# Side-chain chemistry at a nanobody interface with a tryptophan synthase beta chain-like protein

This site asks a binder to cover nonpolar surface while accommodating the histidines and charged side chains interspersed with it. The target is a tryptophan synthase beta chain-like protein from Gammaproteobacteria, possibly a single domain of it, and the binder is a 119-residue nanobody. All structures and binding outcomes here are computed, not measured.

Target sequence: MRLIDNMVLEELFVQARSADRKRTHLLLHASHQEKVQRLLIAMVEGSYVEAHFHELPHQWEMFIVLQGEVQVCLHDEAGKVRQEQHFGPAHEAMIVELAPGDIHSVTCISERALLLEVKEGPFDPSFAKAFIQ

Starting nanobody: QVQLVESGGGLVQPGGSLRLSCAASGFSVRLYFMYWVRQAPGKGPEWLSHMSPLEGITKYTDSVKGRFTISRDNAKNTLYLQMNSLKPDDTAVYYCVALEYDFGAYLYWGQGTQVTVSS

Folding the sequences together gives this model.
């Protein structure tokens, strides 16, 4: 039995507040070979995930807003917002499921938000975009 | 901003040992999957070892298992690779790598440290 307790969650928010992107993540799976990849994302107010889609053609994504509130926008290929929805425990929906081709952006609009994300694995890190320091 | 700085490489004789360090800033090594990757001349990158967040579960590729040990010091925000029983085939540039994996997936690479194993 593995516990992800409130002390760990607060550590994530402390790091998110100091991060340039105003968020941080915690991977919960032990290996990239796992078929169900799951992670926590701690966001603080103003954290913005630019419009993107998943490069793997079969990779679905689902996330649950466990705390706080986020705005999700769907975009067309020209970047125009086609749909906008708020998610969180205080809203009509807290669960978001995105198809592989959905172009979407995410904004933390509460003081902080905690998300559980689930996506299809496996993941090969050699396909990730690289930044050399 | 995320920054990774490797150190501790050098020239060593076969059978010798080295300890590599990777000083991290801009994130907590306790919270990220951290990796050691090496690249020998004319070869593609070889993913040697990783350490998972929190509990620090380790995994090694077969070529280094039993000889190399990944570890971290969370207070110093530093990742280590202890390399024992070094062989000429271990000659490579060694990189510390961090995975940022949220809505997208990105690898942050350090600049690397050269390890040369030769008589």
């Amino acid at each position: 039995m593995r516990l992800i307790d409130n002390m760990v969650l607060e550590e994530l928010f402390v790091q998110a507040r100091s991060a340039d992107r105003k968020r941080t993540h915690l991977l919960l799976h032990a290996s990239h070979q796992e078929k169900v990849q799951r992670l926590l994302i701690a966001m603080v107010e103003g954290s913005y995930v630019e419009a993107h889609f998943h490069e793997l053609p079969h990779q679905w994504e689902m996330f649950i807003v466990l705390q706080g509130e986020v705005q999700v926008c769907l975009h067309d290929e020209a970047g125009k917002v086609r749909q906008e929805q708020h998610f969180g425990p205080a809203h009509e929906a807290m669960i978001v499921e995105l198809a592989p081709g959905d172009i979407h952006s995410v904004t933390c609009i509460s003081e902080r938000a905690l998300l559980l994300e689930v996506k299809e694995g496996p993941f090969d890190p050699s396909f990730a975009k690289a930044f050399i320091q | 901003q995320v920054q990774l700085v490797e150190s501790g490489g050098g020239l060593v004789q076969p059978g010798g040992s080295l300890r590599l360090s990777c000083a991290a800033s801009g994130f907590s090594v306790r919270l990220y999957f951290m990796y050691w990757v090496r690249q020998a001349p004319g070869k593609g990158p070889e993913w040697l070892s990783h350490m998972s967040p929190l509990e620090g579960i380790t995994k090694y590729t077969d070529s280094v298992k039993g000889r190399f040990t990944i570890s971290r010091d969370n207070a110093k925000n530093t990742l280590y690779l202890q390399m024992n029983s070094l062989k000429p085939d271990d000659t490579a540039v060694y990189y510390c790598v961090a995975l940022e994996y949220d809505f997208g997936a990105y690898l942050y690479w350090g600049q690397g440290t050269q390890v040369t194993v030769s008589s």

Numbering runs sequentially along each chain and follows no antibody scheme. Every replacement is in the binder, and each variant is compared with the reference, the best design up to that point.

In the starting model, the binder's CDR1 and CDR2 loops lie against the target's N-terminal region. CDR3 reaches among the target's strands, then pairs with its C-terminal strand through backbone hydrogen bonds.

## The CDR loops and the target's N-terminal region

Modeling suggests that, with Y32R+E55F+F103W, the binder gains affinity for the target. Position 32 in CDR1 loses its packing on target H25. Position 55 in CDR2 trades a salt bridge with target R2 for packing on R2, L3 and I4. In CDR3, W103 keeps target I41, V49 and F63, loses M43, V106 and L115, adds R23 and H25, and hydrogen bonds to H52. Broader aromatic packing may help, but no replacement can be credited alone. All three enter the reference.

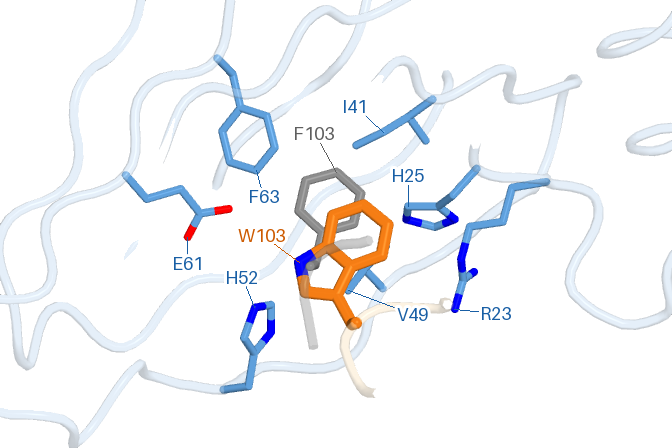
F103W near target R23, H25, I41, V49, H52 and F63, with the old side chain gray, the new one orange and target residues blue. Here and below, any dashes link polar atoms that lie close in one sampled model; the text follows the consensus of the predictions, so the two can differ.

When S52Y is tried in CDR2, predicted binding drops sharply. The serine rests against target A30, whereas the tyrosine variant yields no reliable complex. There is probably too little room for a ring, and S52 stays.

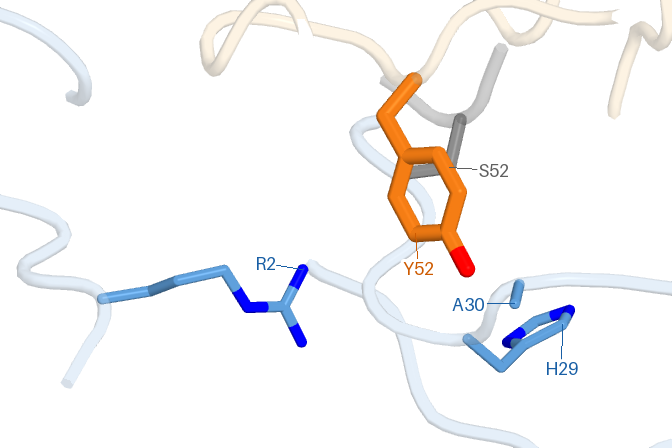
S52Y beside target R2, H29 and A30.

The L31F variant gains predicted affinity. This CDR1 leucine touches target E11 and L26, and phenylalanine extends the contact to V8 and L12. The larger ring appears to cover more of the nonpolar face of the target's helix. F31 is carried forward.

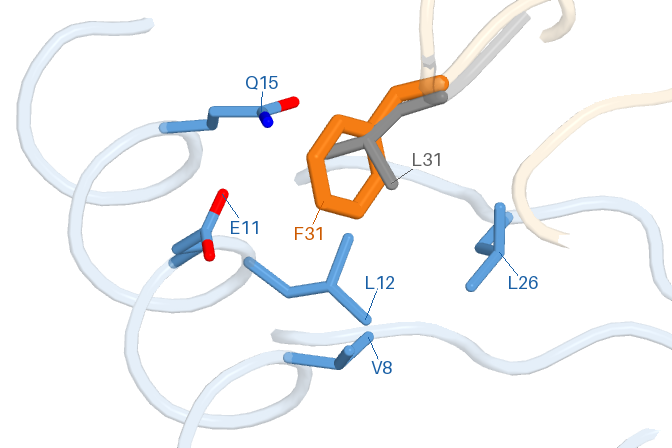
L31F with target V8, E11, L12, Q15 and L26.

With F33H in CDR1, modeling suggests a large loss of affinity. F33 lies along target L27 and the loop from H29 to H32, but with histidine the model finds no dependable binding arrangement. A rigid, polar ring may fit this surface poorly. The reference keeps F33.

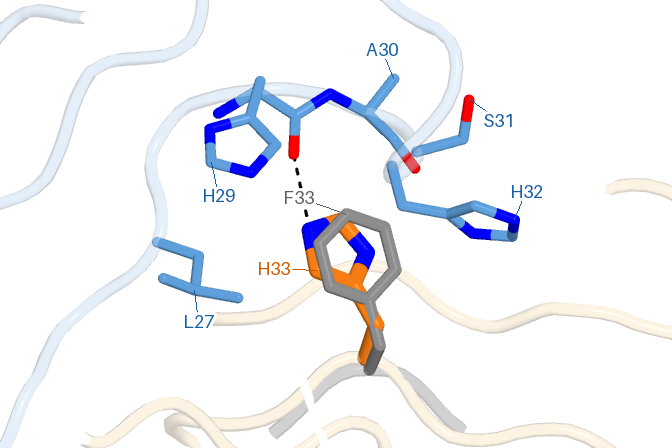
F33H against target L27 and loop residues H29 to H32.

For F31L+F33D+L107F, binding falls steeply in the model, and no credible complex emerges. The variant reverses the gain at 31, puts a charge in place of the ring at 33, and enlarges a CDR3 side chain that rests on target A128. The cost cannot be divided among them, and none is kept.

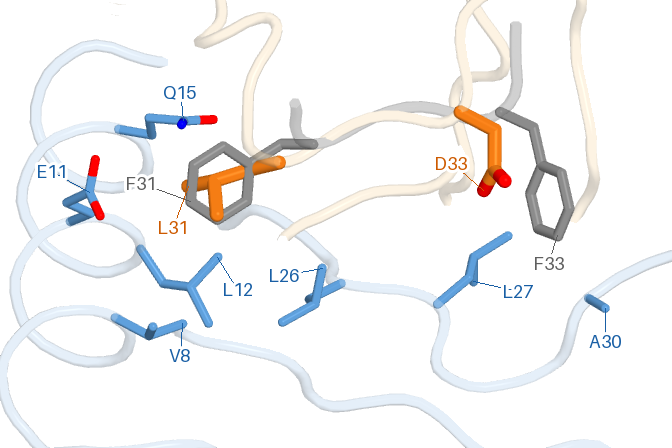
F31L+F33D near target V8, E11, L12, L26, L27 and A30.

## CDR3 and the base of CDR1

The A105K variant loses predicted affinity. Lysine retains the alanine's packing on target F123 and A128 and its backbone pairing with K129, so the contacts do not explain the loss. A105 remains.

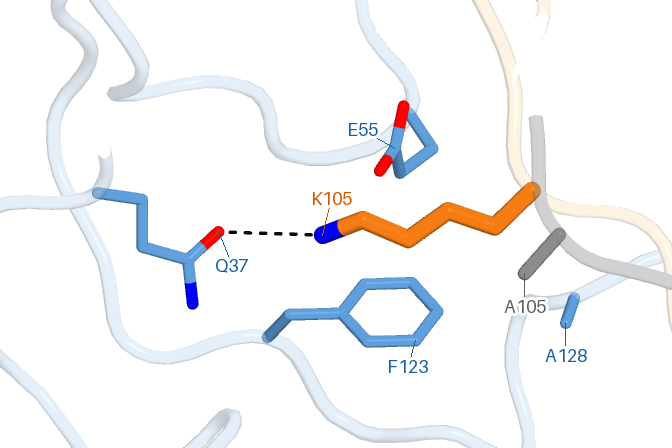
A105K near target Q37, F123 and A128.

Modeling suggests that the binder retains about the same affinity with Y35S. Serine gives up the tyrosine's hydrogen bond and packing with target H32. Meanwhile, binder R32 bonds to target T24 and binder L99 settles on target F123, which may compensate. With no clear gain, Y35 stays.

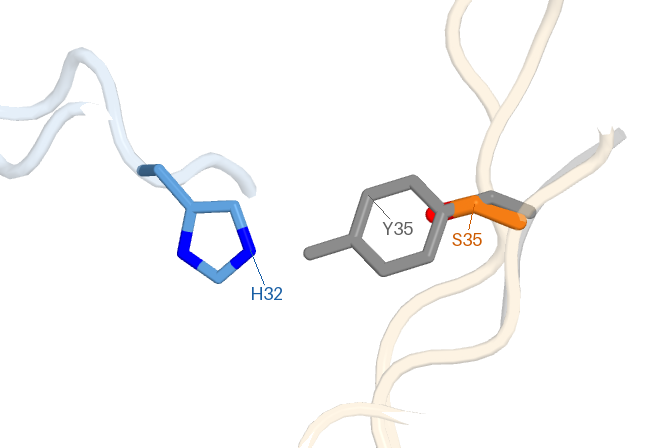
Y35S beside target H32.

With W103M, binding holds roughly steady in the model. Methionine touches target V49, E50 and H52, giving up R23, H25, I41, F63 and the hydrogen bond to H52. Tryptophan's wider reach therefore seems dispensable in this background, though the reference keeps it.

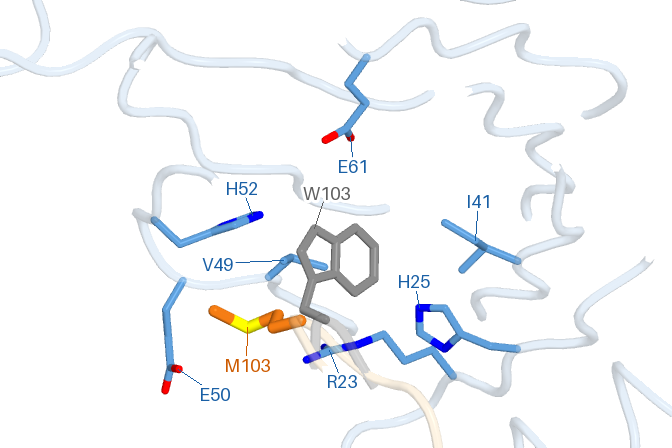
W103M among target R23, H25, I41, V49, E50 and H52.

The Y101V variant is predicted to lose affinity. Valine preserves the backbone hydrogen bond to target H25 and the packing on H25 and L27. It loses the tyrosine's contact with target L39 and hydrogen bond to K119, suggesting that length and a polar tip are useful here. Y101 is retained.

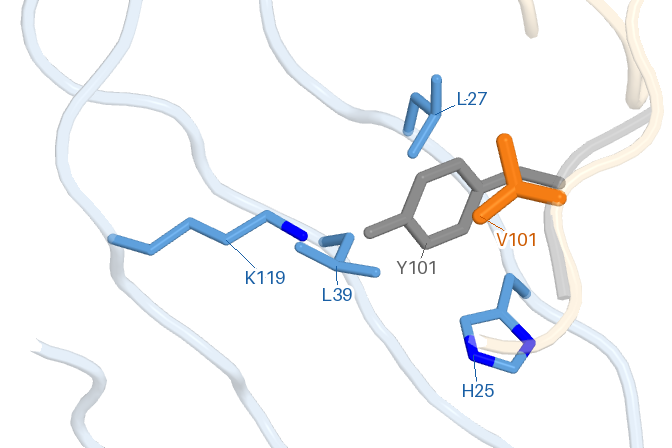
Y101V with target H25, L27, L39 and K119.

## The CDR1 face and adjoining loops

Modeling suggests that, upon F31R, the binder loses much of its affinity, and its placement on the target becomes uncertain. Arginine could in principle pair with target E11, but its charge probably suits the neighboring V8, L12 and L26 poorly. F31 stays.

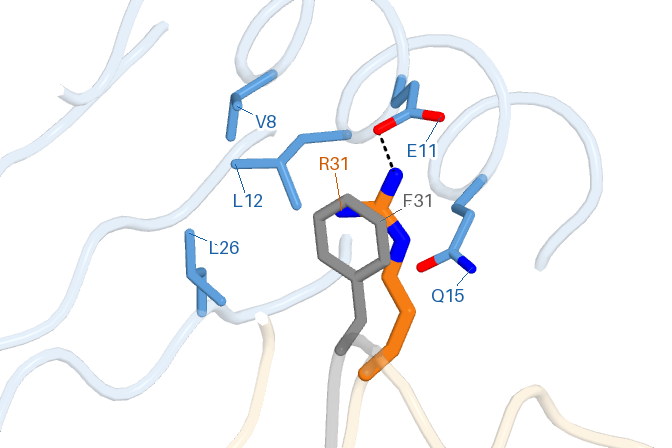
F31R facing target V8, E11, L12, Q15 and L26.

When F33Q is tried, predicted binding is little changed. Glutamine only grazes the target stretch from L27 to H32 that phenylalanine covers. Binder R32 gains hydrogen bonds to target T24 and the H25 backbone, while binder H50 and W103 lose theirs to target A30 and H52. Polarity alone thus cannot account for the histidine result, and flexibility may matter. The reference is unchanged.

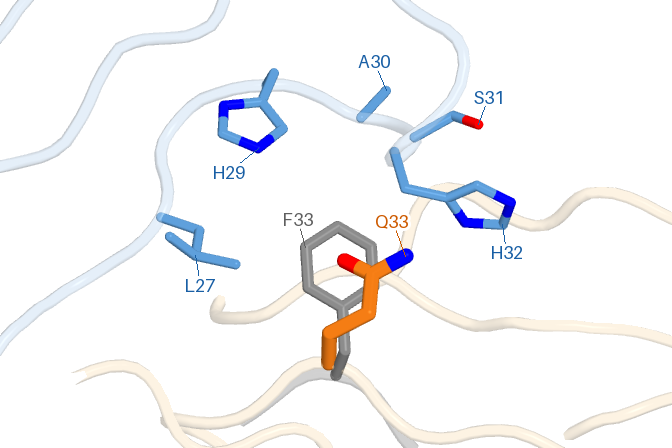
F33Q along target L27 and H29 to H32.

The R30T+S52P+Y106G variant suffers a large predicted loss of affinity and has no well-defined bound position. It removes the side chain that forms a salt bridge with target E11, constrains the CDR2 backbone beside target A30, and strips away a ring lying on target K129 and F131. Any of these could be responsible, and all are discarded.

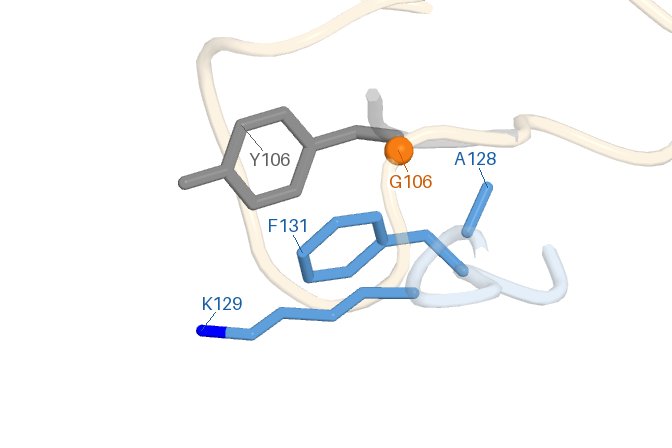
Y106G, overlaid on the reference pose, near target A128, K129 and F131.

With F31W, modeling suggests that affinity stays about level. Tryptophan keeps the phenylalanine's contacts with target V8, E11, L12 and L26 and adds Q15. The patch apparently accepts a larger ring without rewarding it, so F31 remains.

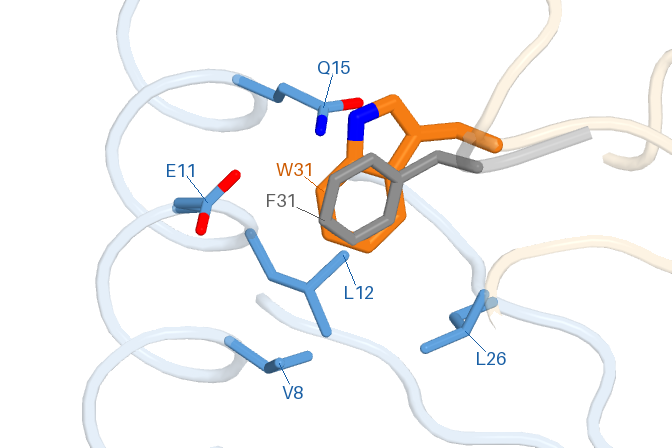
F31W against target V8, E11, L12, Q15 and L26.

On trying L99H in CDR3, binding drops in the model. Leucine sits loosely near target L27, H32 and F123. Histidine packs on and hydrogen bonds to target H32, but binder Y35 loses its packing on that residue. The new bond may not repay placing a polar ring in partly nonpolar surroundings. L99 is kept.

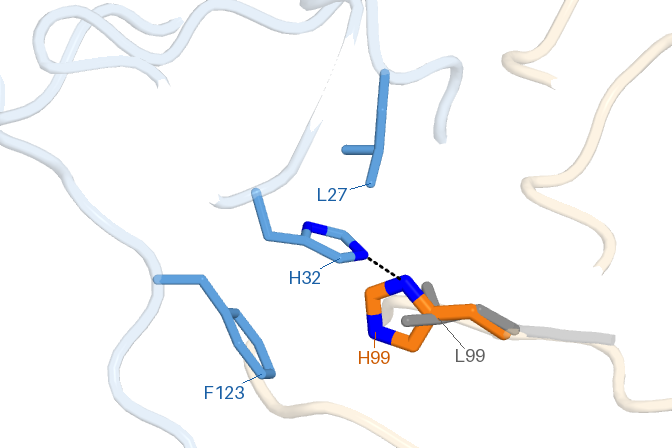
L99H among target L27, H32 and F123.

The F33M variant gains predicted affinity. Methionine touches only target L27 and S31, a smaller area than phenylalanine covers. Binder R32 forms hydrogen bonds to target T24 and the H25 backbone, binder H50 switches its bond from target A30 to S31, and binder W103 loses its bond to target H52. Glutamine permits the same R32 bonds without a gain, so methionine's advantage may lie in combining flexibility with nonpolar packing on L27. M33 enters the reference.

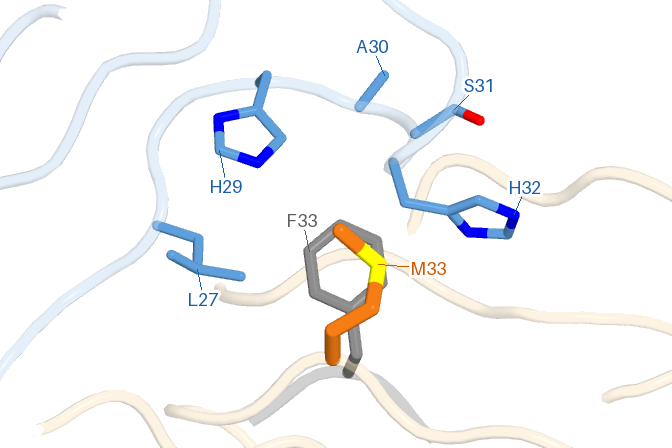
F33M beside target L27 and H29 to H32.

## CDR3 along the target's C-terminal strand

Modeling suggests that, with F31Y+W103M+Y106R, affinity falls sharply. Y31 keeps its packing on the target helix and adds a hydrogen bond to E11. M103 gives up target R23, I41, M43 and V106, while R106 loses target K129 and scarcely reaches F131. Binder R32 also loses its hydrogen bonds, and M33 its contact with target L27. W103M alone is tolerated in an earlier reference, which casts suspicion on the other replacements or the combination without settling the cause. None is carried forward.

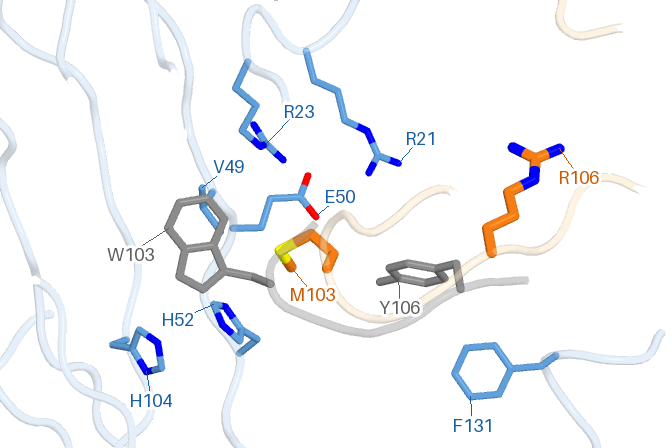
W103M+Y106R with target R23, V49, E50, H52 and F131.

When Y108D is tried, predicted binding drops. The tyrosine packs on target F131, whereas aspartate makes no lasting contact. The R32 hydrogen bonds and the M33 contact with target L27 also disappear, despite some new contacts elsewhere. A short, charged side chain is probably a poor partner for F131, and Y108 stays.

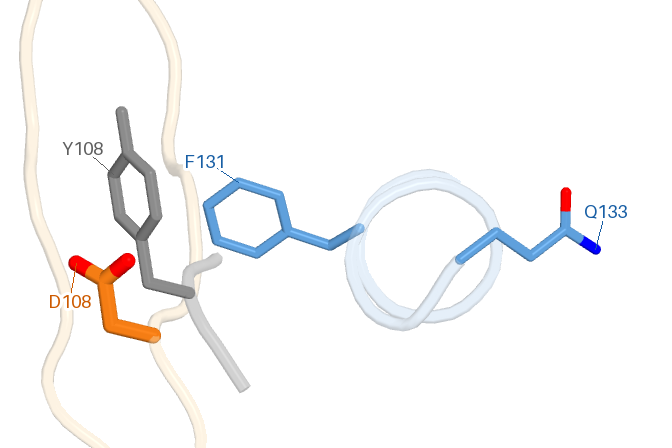
Y108D near target F131 and Q133.

## The assembled interface

The best design carries L31F+Y32R+F33M+E55F+F103W. Its interface is modeled with confidence, and it is predicted to bind far better than the starting nanobody.

Final sequence: QVQLVESGGGLVQPGGSLRLSCAASGFSVRFRMMYWVRQAPGKGPEWLSHMSPLFGITKYTDSVKGRFTISRDNAKNTLYLQMNSLKPDDTAVYYCVALEYDWGAYLYWGQGTQVTVSS

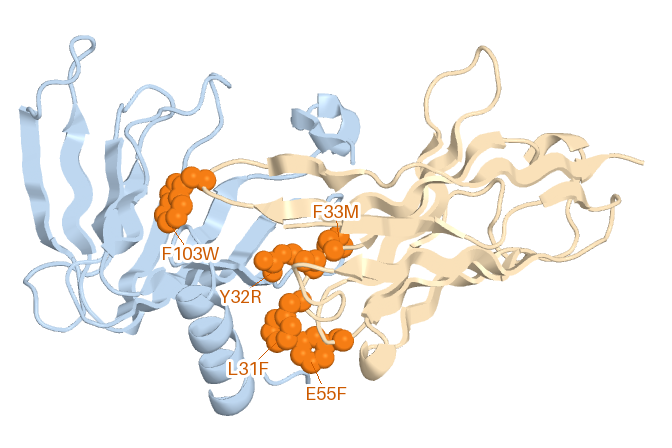
The final complex, with the target pale blue, the binder pale orange and side chains that differ from the start as orange spheres.

In CDR1, the predictions favor phenylalanine or tryptophan at binder position 31 against the target helix, and methionine at 33 against target L27. Binder R30 pairs with target E11, R32 bonds to target T24 and H25, and F55 covers target R2 to I4, although none of these is tested alone. Position 52 appears to need a small side chain beside target A30.

In CDR3, the predictions favor leucine at 99, tyrosine at 101 to reach target L39 and K119, and alanine at 105. Position 103 accepts tryptophan or methionine near target V49 and H52, and the unvaried D102 pairs with target R21 and R23. Binder L107 and W109 pair with the backbone of the target's C-terminal strand, while Y106 and Y108 pack on target F131, with direct support for the ring at 108.

The replacements to avoid, according to the models, are arginine at 31, histidine at 33 or 99, tyrosine at 52, valine at 101, lysine at 105 and aspartate at 108. Overall, the predictions favor well-fitted nonpolar packing, and an added contact or hydrogen bond does not by itself improve the design.